# Side-chain substitutions at a minibinder interface with odorant binding protein 5

The target is odorant binding protein 5 from Chrysopinae.

Target sequence: MKNFITLCVIAAAFCIVQNQAKITAEQQKTFKQRSEECKTETKVDPQLIENVKKGEAVSSDDFKAYAICLTKRLQLLNDAGDVNMEKALSLLPAGEDKAAAQKSLEKCQNIKVDELNNTKFLRSLCIYKEFKGIL

Starting minibinder sequence: SLSKEELELILAQGYFGFFIEMEDLEDELEGASEEEREKAMNEAIKEFDEREDEVEKAIKAAD

Computed backbone of the complex, before any changes:
């Protein structure tokens, strides 16, 4: 009786206390800096970025270059298009299931299409699914 | 009516777009109180969750 009630209370407290751990202010500054560098480097039209933020599909070469640039400068993807598993996992909060996250990131690494630049693009997009909850 | 491939691209780009949106929002909230920041971030997360759910349902329906 007491153990069953205790387990229910612990589960409820876990759900209540499970705030999303957040990346640091220093990491946020780094992300902004890398984004601005990539906007300059790729000359992507800012409207394309706004369209993606609104949930519209964008397939321009400039947007692909921007997404790849940012992901590489965040050290999440290397020049060959390989996902940096260690870096990506290191950004996850301590309470996250890193084994499940690693399996998900391995699915990103398994993406392969005919053209290398498109492979890098699709892998880049795939990685950010794991970061939804930490921002 | 969008194809399944188009919906999957929208979903994938949505996560990237959300990451950028949250970075922009964090910059706009520099100097805001913790309460203002938490409220704005939670509202943005809720809006994204609703869009994500809608797109995921559409992908499932396209199967």
């Amino acid at each position: 009786m007491k153990n069953f009630i205790t387990l229910c209370v612990i589960a409820a407290a876990f759900c209540i206390v499970q705030n999303q751990a957040k990346i640091t202010a220093e990491q946020q500054k780094t992300f902004k800096q890398r984004s601005e560098e990539c906007k300059t480097e790729t000359k992507v039209d800012p409207q394309l970025i706004e369209n993606v933020k609104k949930g519209e599909a964008v397939s321009s070469d400039d947007f692909k270059a921007y997404a790849i640039c940012l992901t590489k400068r965040l050290q999440l993807l290397n020049d060959a298009g390989d996902v940096n598993m260690e870096k990506a996992l290191s950004l996850l909060p301590a309470g996250e299931d890193k084994a499940a996250a690693q399996k998900s990131l391995e699915k990103c690494q398994n993406i392969k299409v005919d053209e290398l630049n498109n492979t890098k693009f699709l892998r880049s997009l795939c990685i950010y699914k794991e970061f939804k909850g930490i921002l | 009516s969008l194809s399944k491939e188009e919906l999957e691209l929208i979903l994938a780009q949505g996560y990237f777009g959300f990451f950028i949106e949250m970075e922009d929002l964090e910059d706009e909230l520099e100097g805001a109180s913790e309460e203002e920041r938490e409220k704005a971030m939670n509202e943005a997360i809720k809006e994204f969750d609703e869009r994500e759910d809608e797109v995921e349902k559409a992908i499932k329906a396209a199967d």

All structures and binding effects described here are computed predictions, and none comes from experimental measurement.

## Contacts along the binder's first helix

The first step, A12K+F48Q, gives a better predicted binder than the starting design. On the binder's first helix, A12 lies against target L125, and the longer lysine reaches target I111 as well. On the second helix, Q48 retains the contact that F48 makes with target K132, and binder I45 joins it there. Wider nonpolar contact from the lysine's hydrocarbon stem may help, although neither substitution can be credited separately. This design becomes the incumbent, the best so far and the basis for further substitutions.

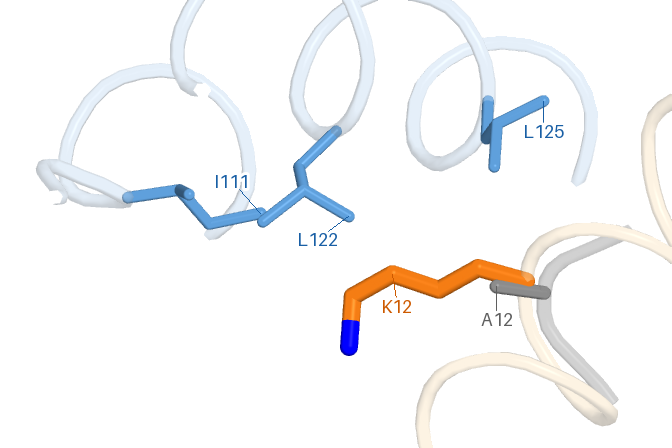
A12K is shown with target I111, L122 and L125, with the old side chain in gray, the new one in orange and target residues in blue. In every panel, a dashed line is a polar contact in that particular model; the text goes by what most predictions agree on, which may be fewer bonds.

I10Q leaves predicted binding essentially unchanged. Like isoleucine, glutamine rests against target A57, and it adds a hydrogen bond to the backbone of target G55. A bond to this loop may only repay the cost of taking the amide out of water. The incumbent stands.

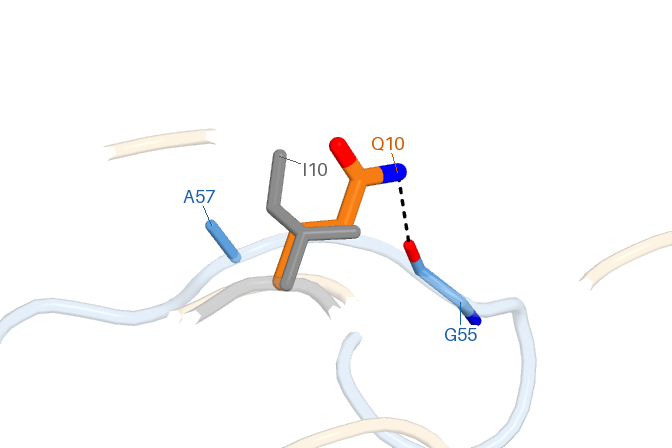
I10Q is shown with target G55 and A57.

F18Y is computed to be unfavorable and is discarded. Either ring lies against target K132, but with tyrosine present, binder I45 loses its own contact with that lysine. The added hydroxyl gains no hydrogen bond to the target and may disturb the packing around K132.

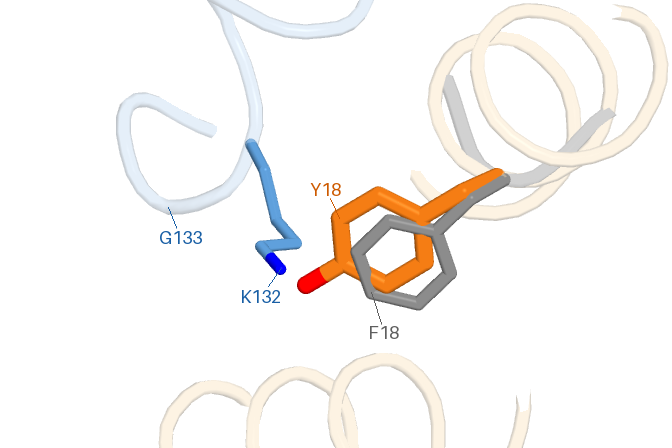
F18Y is shown with target K132 and G133.

With E23L, the design is a better predicted binder. The glutamate places a charge against the ring of target F31, whereas leucine meets both F31 and target L135 with a nonpolar surface, a plausible reason for the gain. Nearby, the salt bridge to target K32 passes from binder D27 to D24. L23 is carried forward.

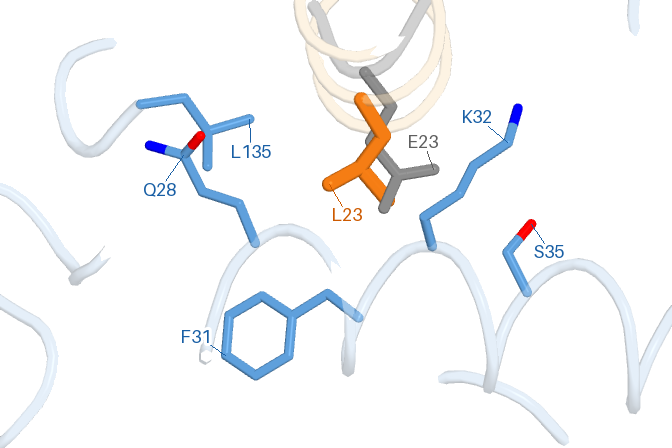
E23L is shown with target Q28, F31, K32, S35 and L135.

L2K+I10Q+M22Q is computed to be favorable, and all three substitutions enter the incumbent. Binder K2, in the N-terminal loop, only grazes target A57, and Q10 again bonds to the target's G55 backbone. Q22 preserves methionine's contact with target L135 while adding hydrogen bonds to the backbone of target F131 and G133. Binder E21 also gains a salt bridge to target K53. Since I10Q alone made little difference, the amide at position 22 is an attractive explanation, but this step does not isolate it.

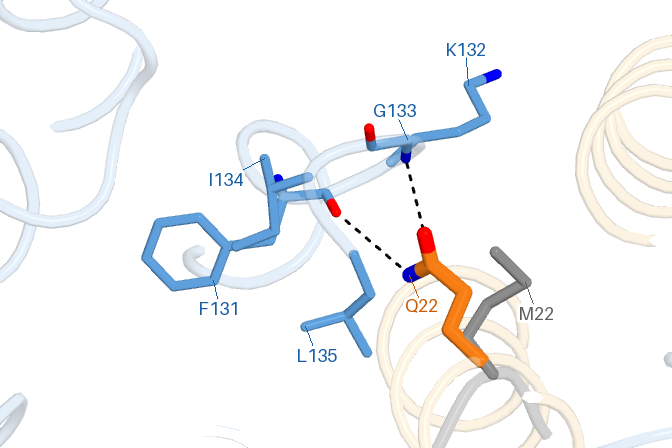
M22Q is shown with target F131, K132, G133, I134 and L135.

## Position 37 on the second helix

R37K has no appreciable effect on predicted binding and is not kept. Neither arginine nor lysine makes a lasting contact with the target, so the exchange preserves a positive charge while leaving the interface as it is.

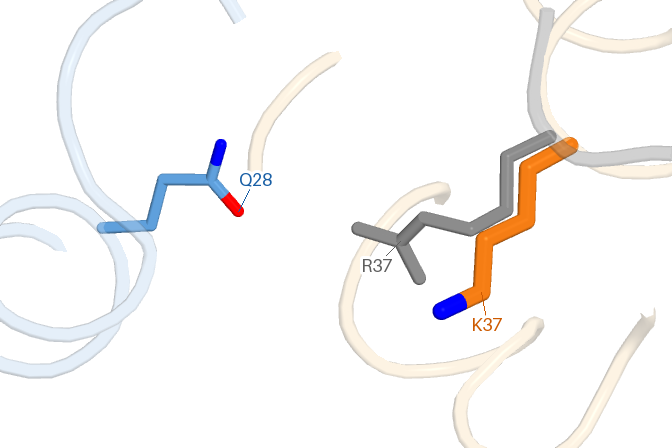
R37K is shown with target Q28.

R37Y likewise yields neither a better nor a poorer predicted binder. Unlike arginine, tyrosine engages target L135, lying against it and forming a hydrogen bond to its backbone. These contacts at the target's C terminus bring no evident benefit, and the incumbent retains R37.

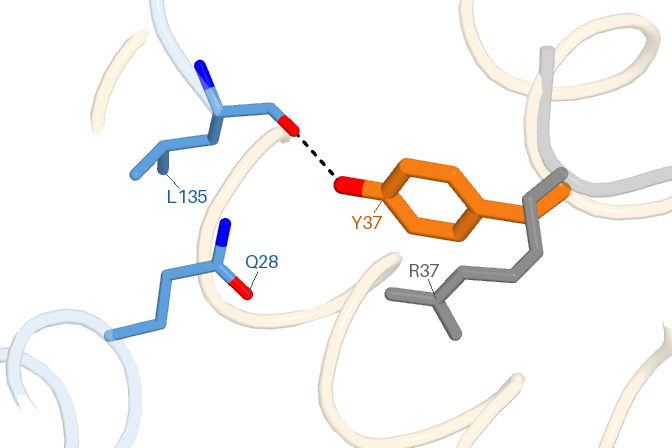
R37Y is shown with target Q28 and L135.

## The first helix opposite target A57 and L125

L9I+Q13P+F19L produces a far poorer predicted binder and is rejected. Binder I9 meets target N118, F121 and L122, where L9 makes only glancing contacts. P13 nestles among nonpolar target residues, including V52, F63 and L125, but lacks Q13's hydrogen bond to the target's V58 backbone. L19 loses phenylalanine's contact with target L74. The binder also shifts on the target, and its Q10 leaves G55. Proline, which has no backbone amide hydrogen, may distort the helix, though the smaller residue at 19 could also be responsible.

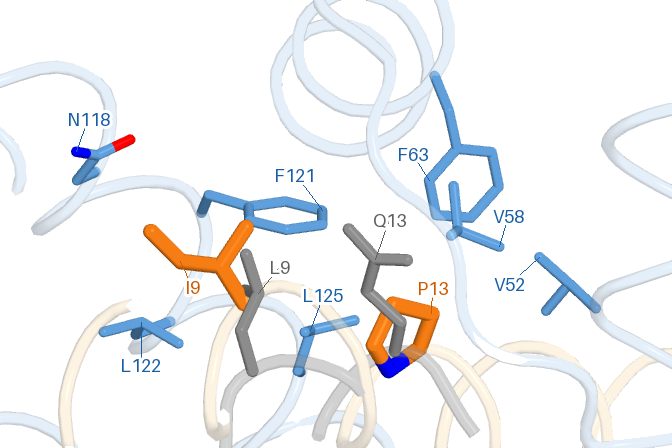
Q13P and L9I are shown with target V52, V58, F63, N118, F121, L122 and L125.

Q13S is computed to be roughly neutral. Serine gives up the hydrogen bond to target V58 and the close contacts with target A57 and F63, and only brushes its surroundings. Binder L9 meanwhile settles against target A57 and F121, which may compensate. Q13 stays in the incumbent, although its hydrogen bond appears dispensable.

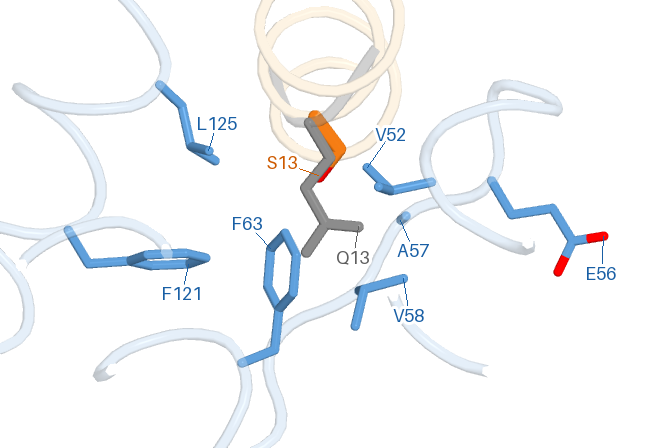
Q13S is shown with target V52, E56, A57, V58, F63, F121 and L125.

On its own, L9I makes little difference to predicted binding and is not adopted. Leucine skims target F121, L122 and L125, and isoleucine skims only L122. This tolerance suggests that the large loss with L9I+Q13P+F19L comes mainly from the other substitutions.

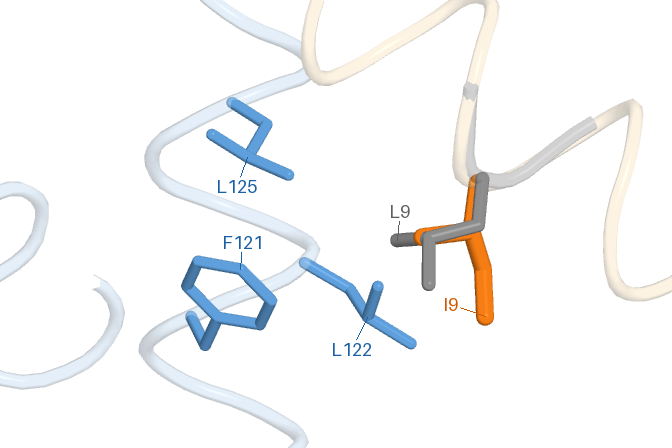
L9I is shown with target F121, L122 and L125.

For Q13K, predicted binding is again level with the incumbent, which remains in place. Lysine keeps the contact with target A57 and replaces the bond to target V58 with hydrogen bonds to the A57 backbone and to target S59. This target loop seems able to accommodate polar side chains of quite different lengths.

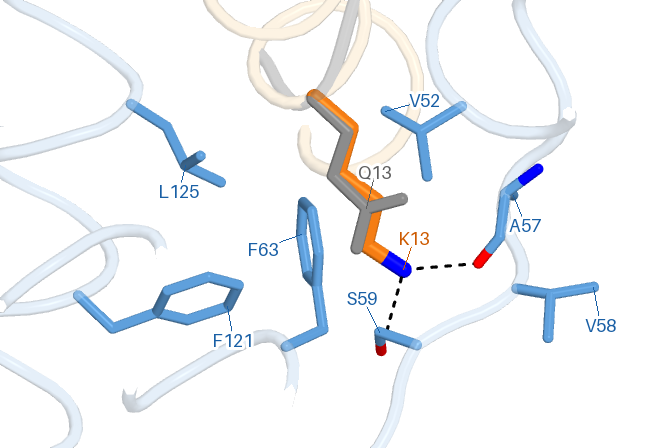
Q13K is shown with target V52, A57, V58, S59, F63, F121 and L125.

K12Y is computed to be about neutral, so K12 is retained. The ring preserves lysine's contact with target L125 and extends to target C126. Position 12 apparently needs no positive charge, and the extra aromatic surface earns no clear advantage.

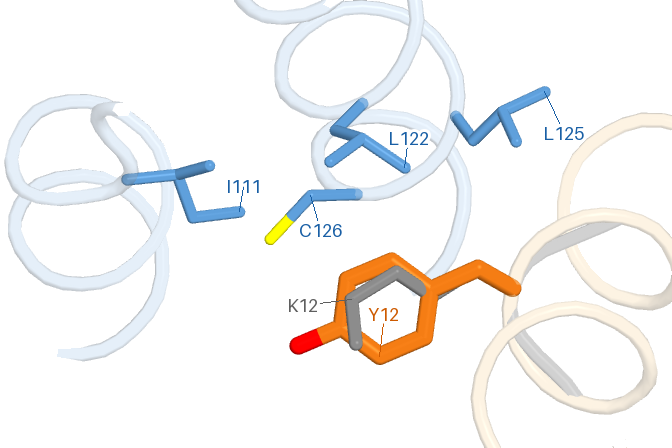
K12Y is shown with target I111, L122, L125 and C126.

## The middle of the first helix and its flanks

F16W+F19L is computed to be strongly unfavorable and is set aside. Binder F16 occupies a hydrophobic pocket formed by target F63, Y66, A67, L70, L125 and Y128. Tryptophan loses A67 and L70 and contacts target I49 and V52 instead, suggesting that its larger ring cannot seat in the same way. L19 keeps target F31 and Y128 but loses L74 and F131. The salt bridges from binder E21 to target K53 and from binder D24 to target K32 also disappear. Either substitution, or both, may account for the loss.

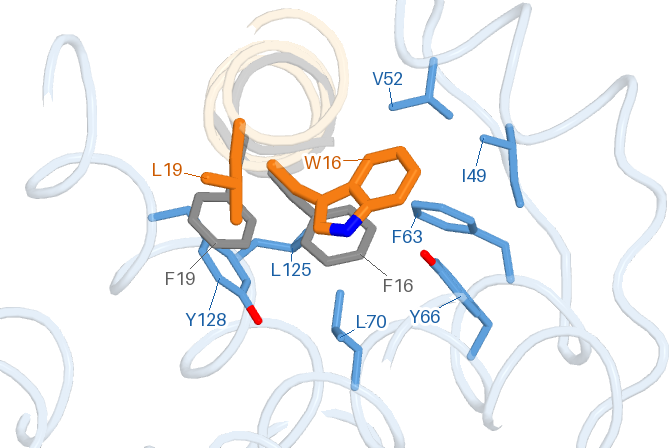
F16W and F19L are shown with target I49, V52, F63, Y66, L70, L125 and Y128.

F19L+Q48K makes a poorer predicted binder, and the incumbent is unchanged. At position 48, lysine and glutamine alike make only slight contact with target K132, although lysine brings a like charge near it. L19 gives up target F31, L74 and F131 for contact with L135 and a backbone hydrogen bond to G133. Binder F18 and I45 both lose contact with target K132. The larger change in contacts at position 19 points to the missing ring, but an electrostatic cost from K48 cannot be excluded.

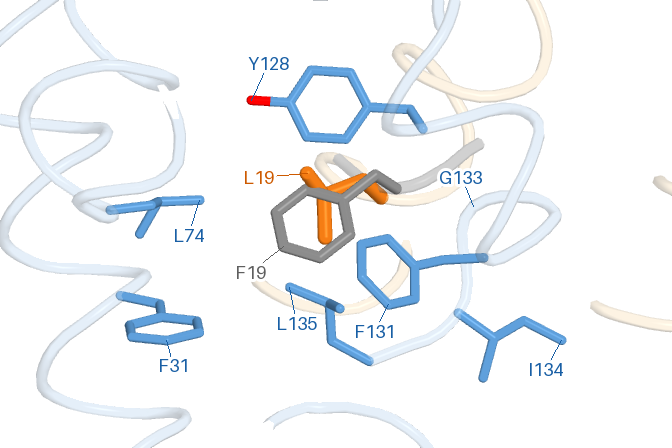
F19L is shown with target F31, L74, Y128, F131, G133, I134 and L135.

A much poorer predicted binder results from I20E+E52W, which is also discarded. Binder I20 rests against target K53, while glutamate extends to target I49 and Y66 as well and hydrogen bonds to the tyrosine. On the second helix, W52 still touches target K132 but cannot form the salt bridge that E52 provides, and binder E21 loses its bridge to target K53. Partly burying a carboxylate and breaking these ion pairs could each outweigh the new contacts.

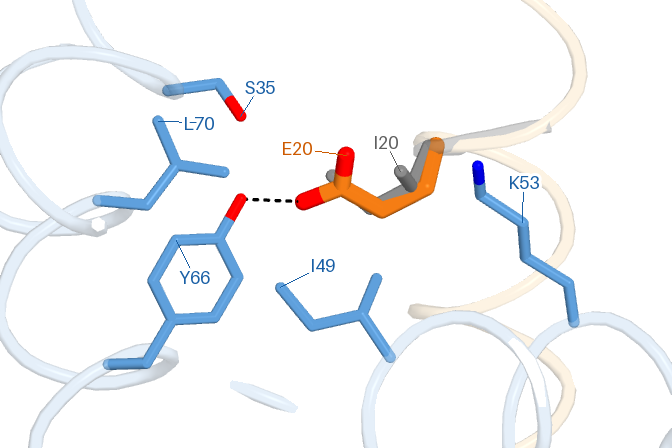
I20E is shown with target S35, I49, K53, Y66 and L70.

G17E+Q22V is computed to be unfavorable and is not carried forward. Binder G17 makes only faint contact with target V52 and K53. Glutamate presses against both, while binder I20 and E21 lose their packing with K53, possibly through crowding. Valine maintains the contact with target L135, but its side chain cannot reproduce Q22's hydrogen bonds to the backbone of target F131 and G133. The two effects cannot be separated here.

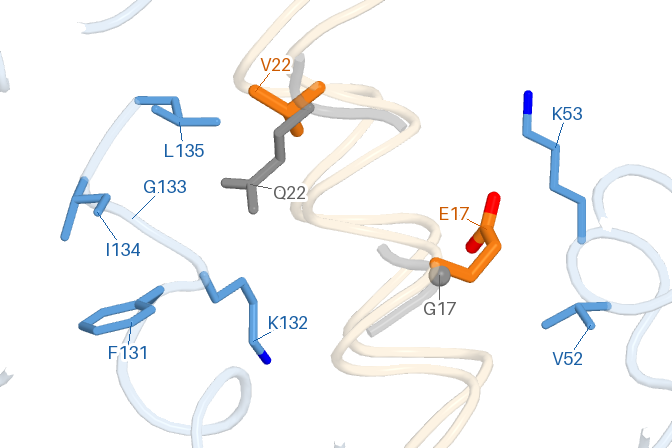
Q22V and G17E are shown with target V52, K53, F131, K132, G133, I134 and L135.

With L9V+F19L+Q22R, the design is a poorer predicted binder than the incumbent, which stands. Valine loses even the light target contacts of L9, and L19 again trades target F31, L74 and F131 for L135. R22 bonds to the backbone of target L135 in place of F131 and G133, while binder F16 loses contact with target L125. The pattern suggests a looser hydrophobic center, without identifying a single cause.

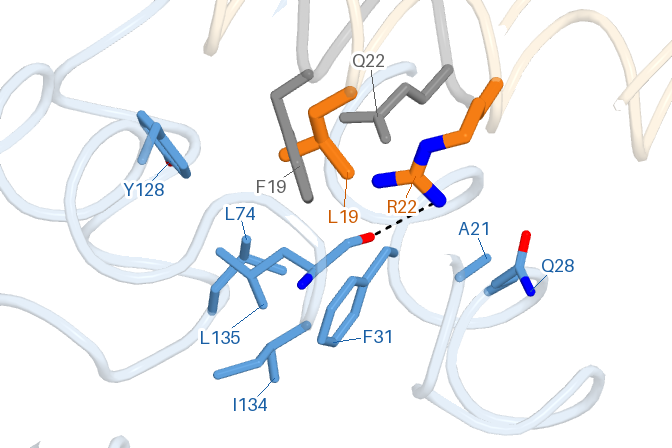
F19L and Q22R are shown with target A21, Q28, F31, L74, Y128, I134 and L135.

Y15E+F19L is computed to be highly unfavorable and is rejected. Binder Y15 lies across target Y128 and K129, and glutamate exchanges these contacts for a salt bridge to target K132. L19 once more fails to reach target L74 and F131, and binder F18 and I20 lose contact with target K132 and K53, respectively. The new ion pair appears to be a poor replacement for the aromatic packing lost at the two positions.

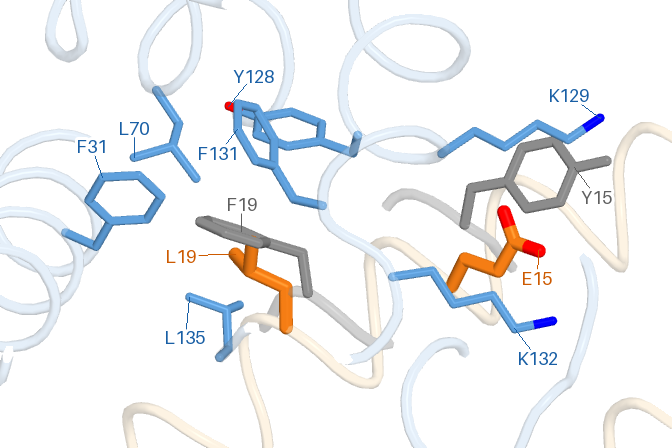
F19L and Y15E are shown with target F31, L70, Y128, K129, F131, K132 and L135.

## The interface as a whole

The best design overall carries L2K+I10Q+A12K+M22Q+E23L+F48Q. It is a far better predicted binder than the starting design, and its interface is modelled with confidence.

Final sequence: SKSKEELELQLKQGYFGFFIEQLDLEDELEGASEEEREKAMNEAIKEQDEREDEVEKAIKAAD

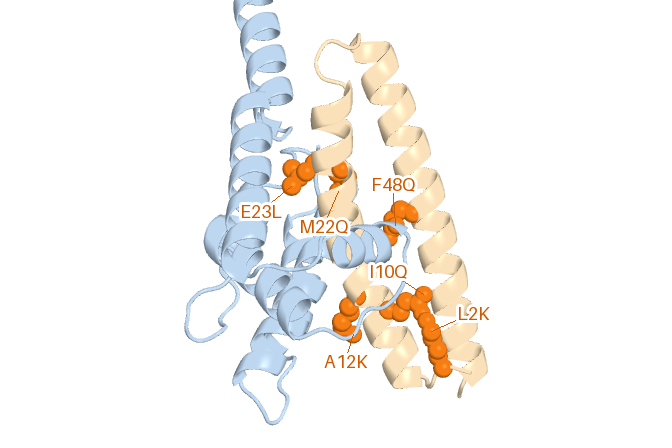
The final complex is shown with the target in pale blue, the binder in pale orange and the side chains that differ from the start as orange spheres.

The predictions favor an aromatic center on the binder's first helix. F16 fills the pocket around target F63, Y66, L70 and Y128, F19 spans target F31, L74, Y128 and F131, and Y15 covers target Y128 and K129. Every design with leucine at 19 loses the L74 contact and is a poorer predicted binder, although that substitution always comes with others. Two preferences rest on single substitutions: leucine over glutamate at 23, beside target F31 and L135, and phenylalanine over tyrosine at 18, beside target K132.

Around this center, the favored design uses the amide of Q22 to bond to the target's C-terminal backbone and the nonpolar I20 to meet target K53. Acidic residues pair with the target's lysines: binder E21 and D24 with K53, D24 also with K32, and D49 and E52 with K132. Positions 9, 10, 12, 13 and 37 tolerate the single substitutions tried, and added contacts there do not by themselves improve predicted binding. With the caution due to changes made in combination, the predictions argue against proline at 13, tryptophan at 16 or 52, glutamate at 15, 17 or 20, valine or arginine at 22 and, most consistently, leucine in place of the ring at 19.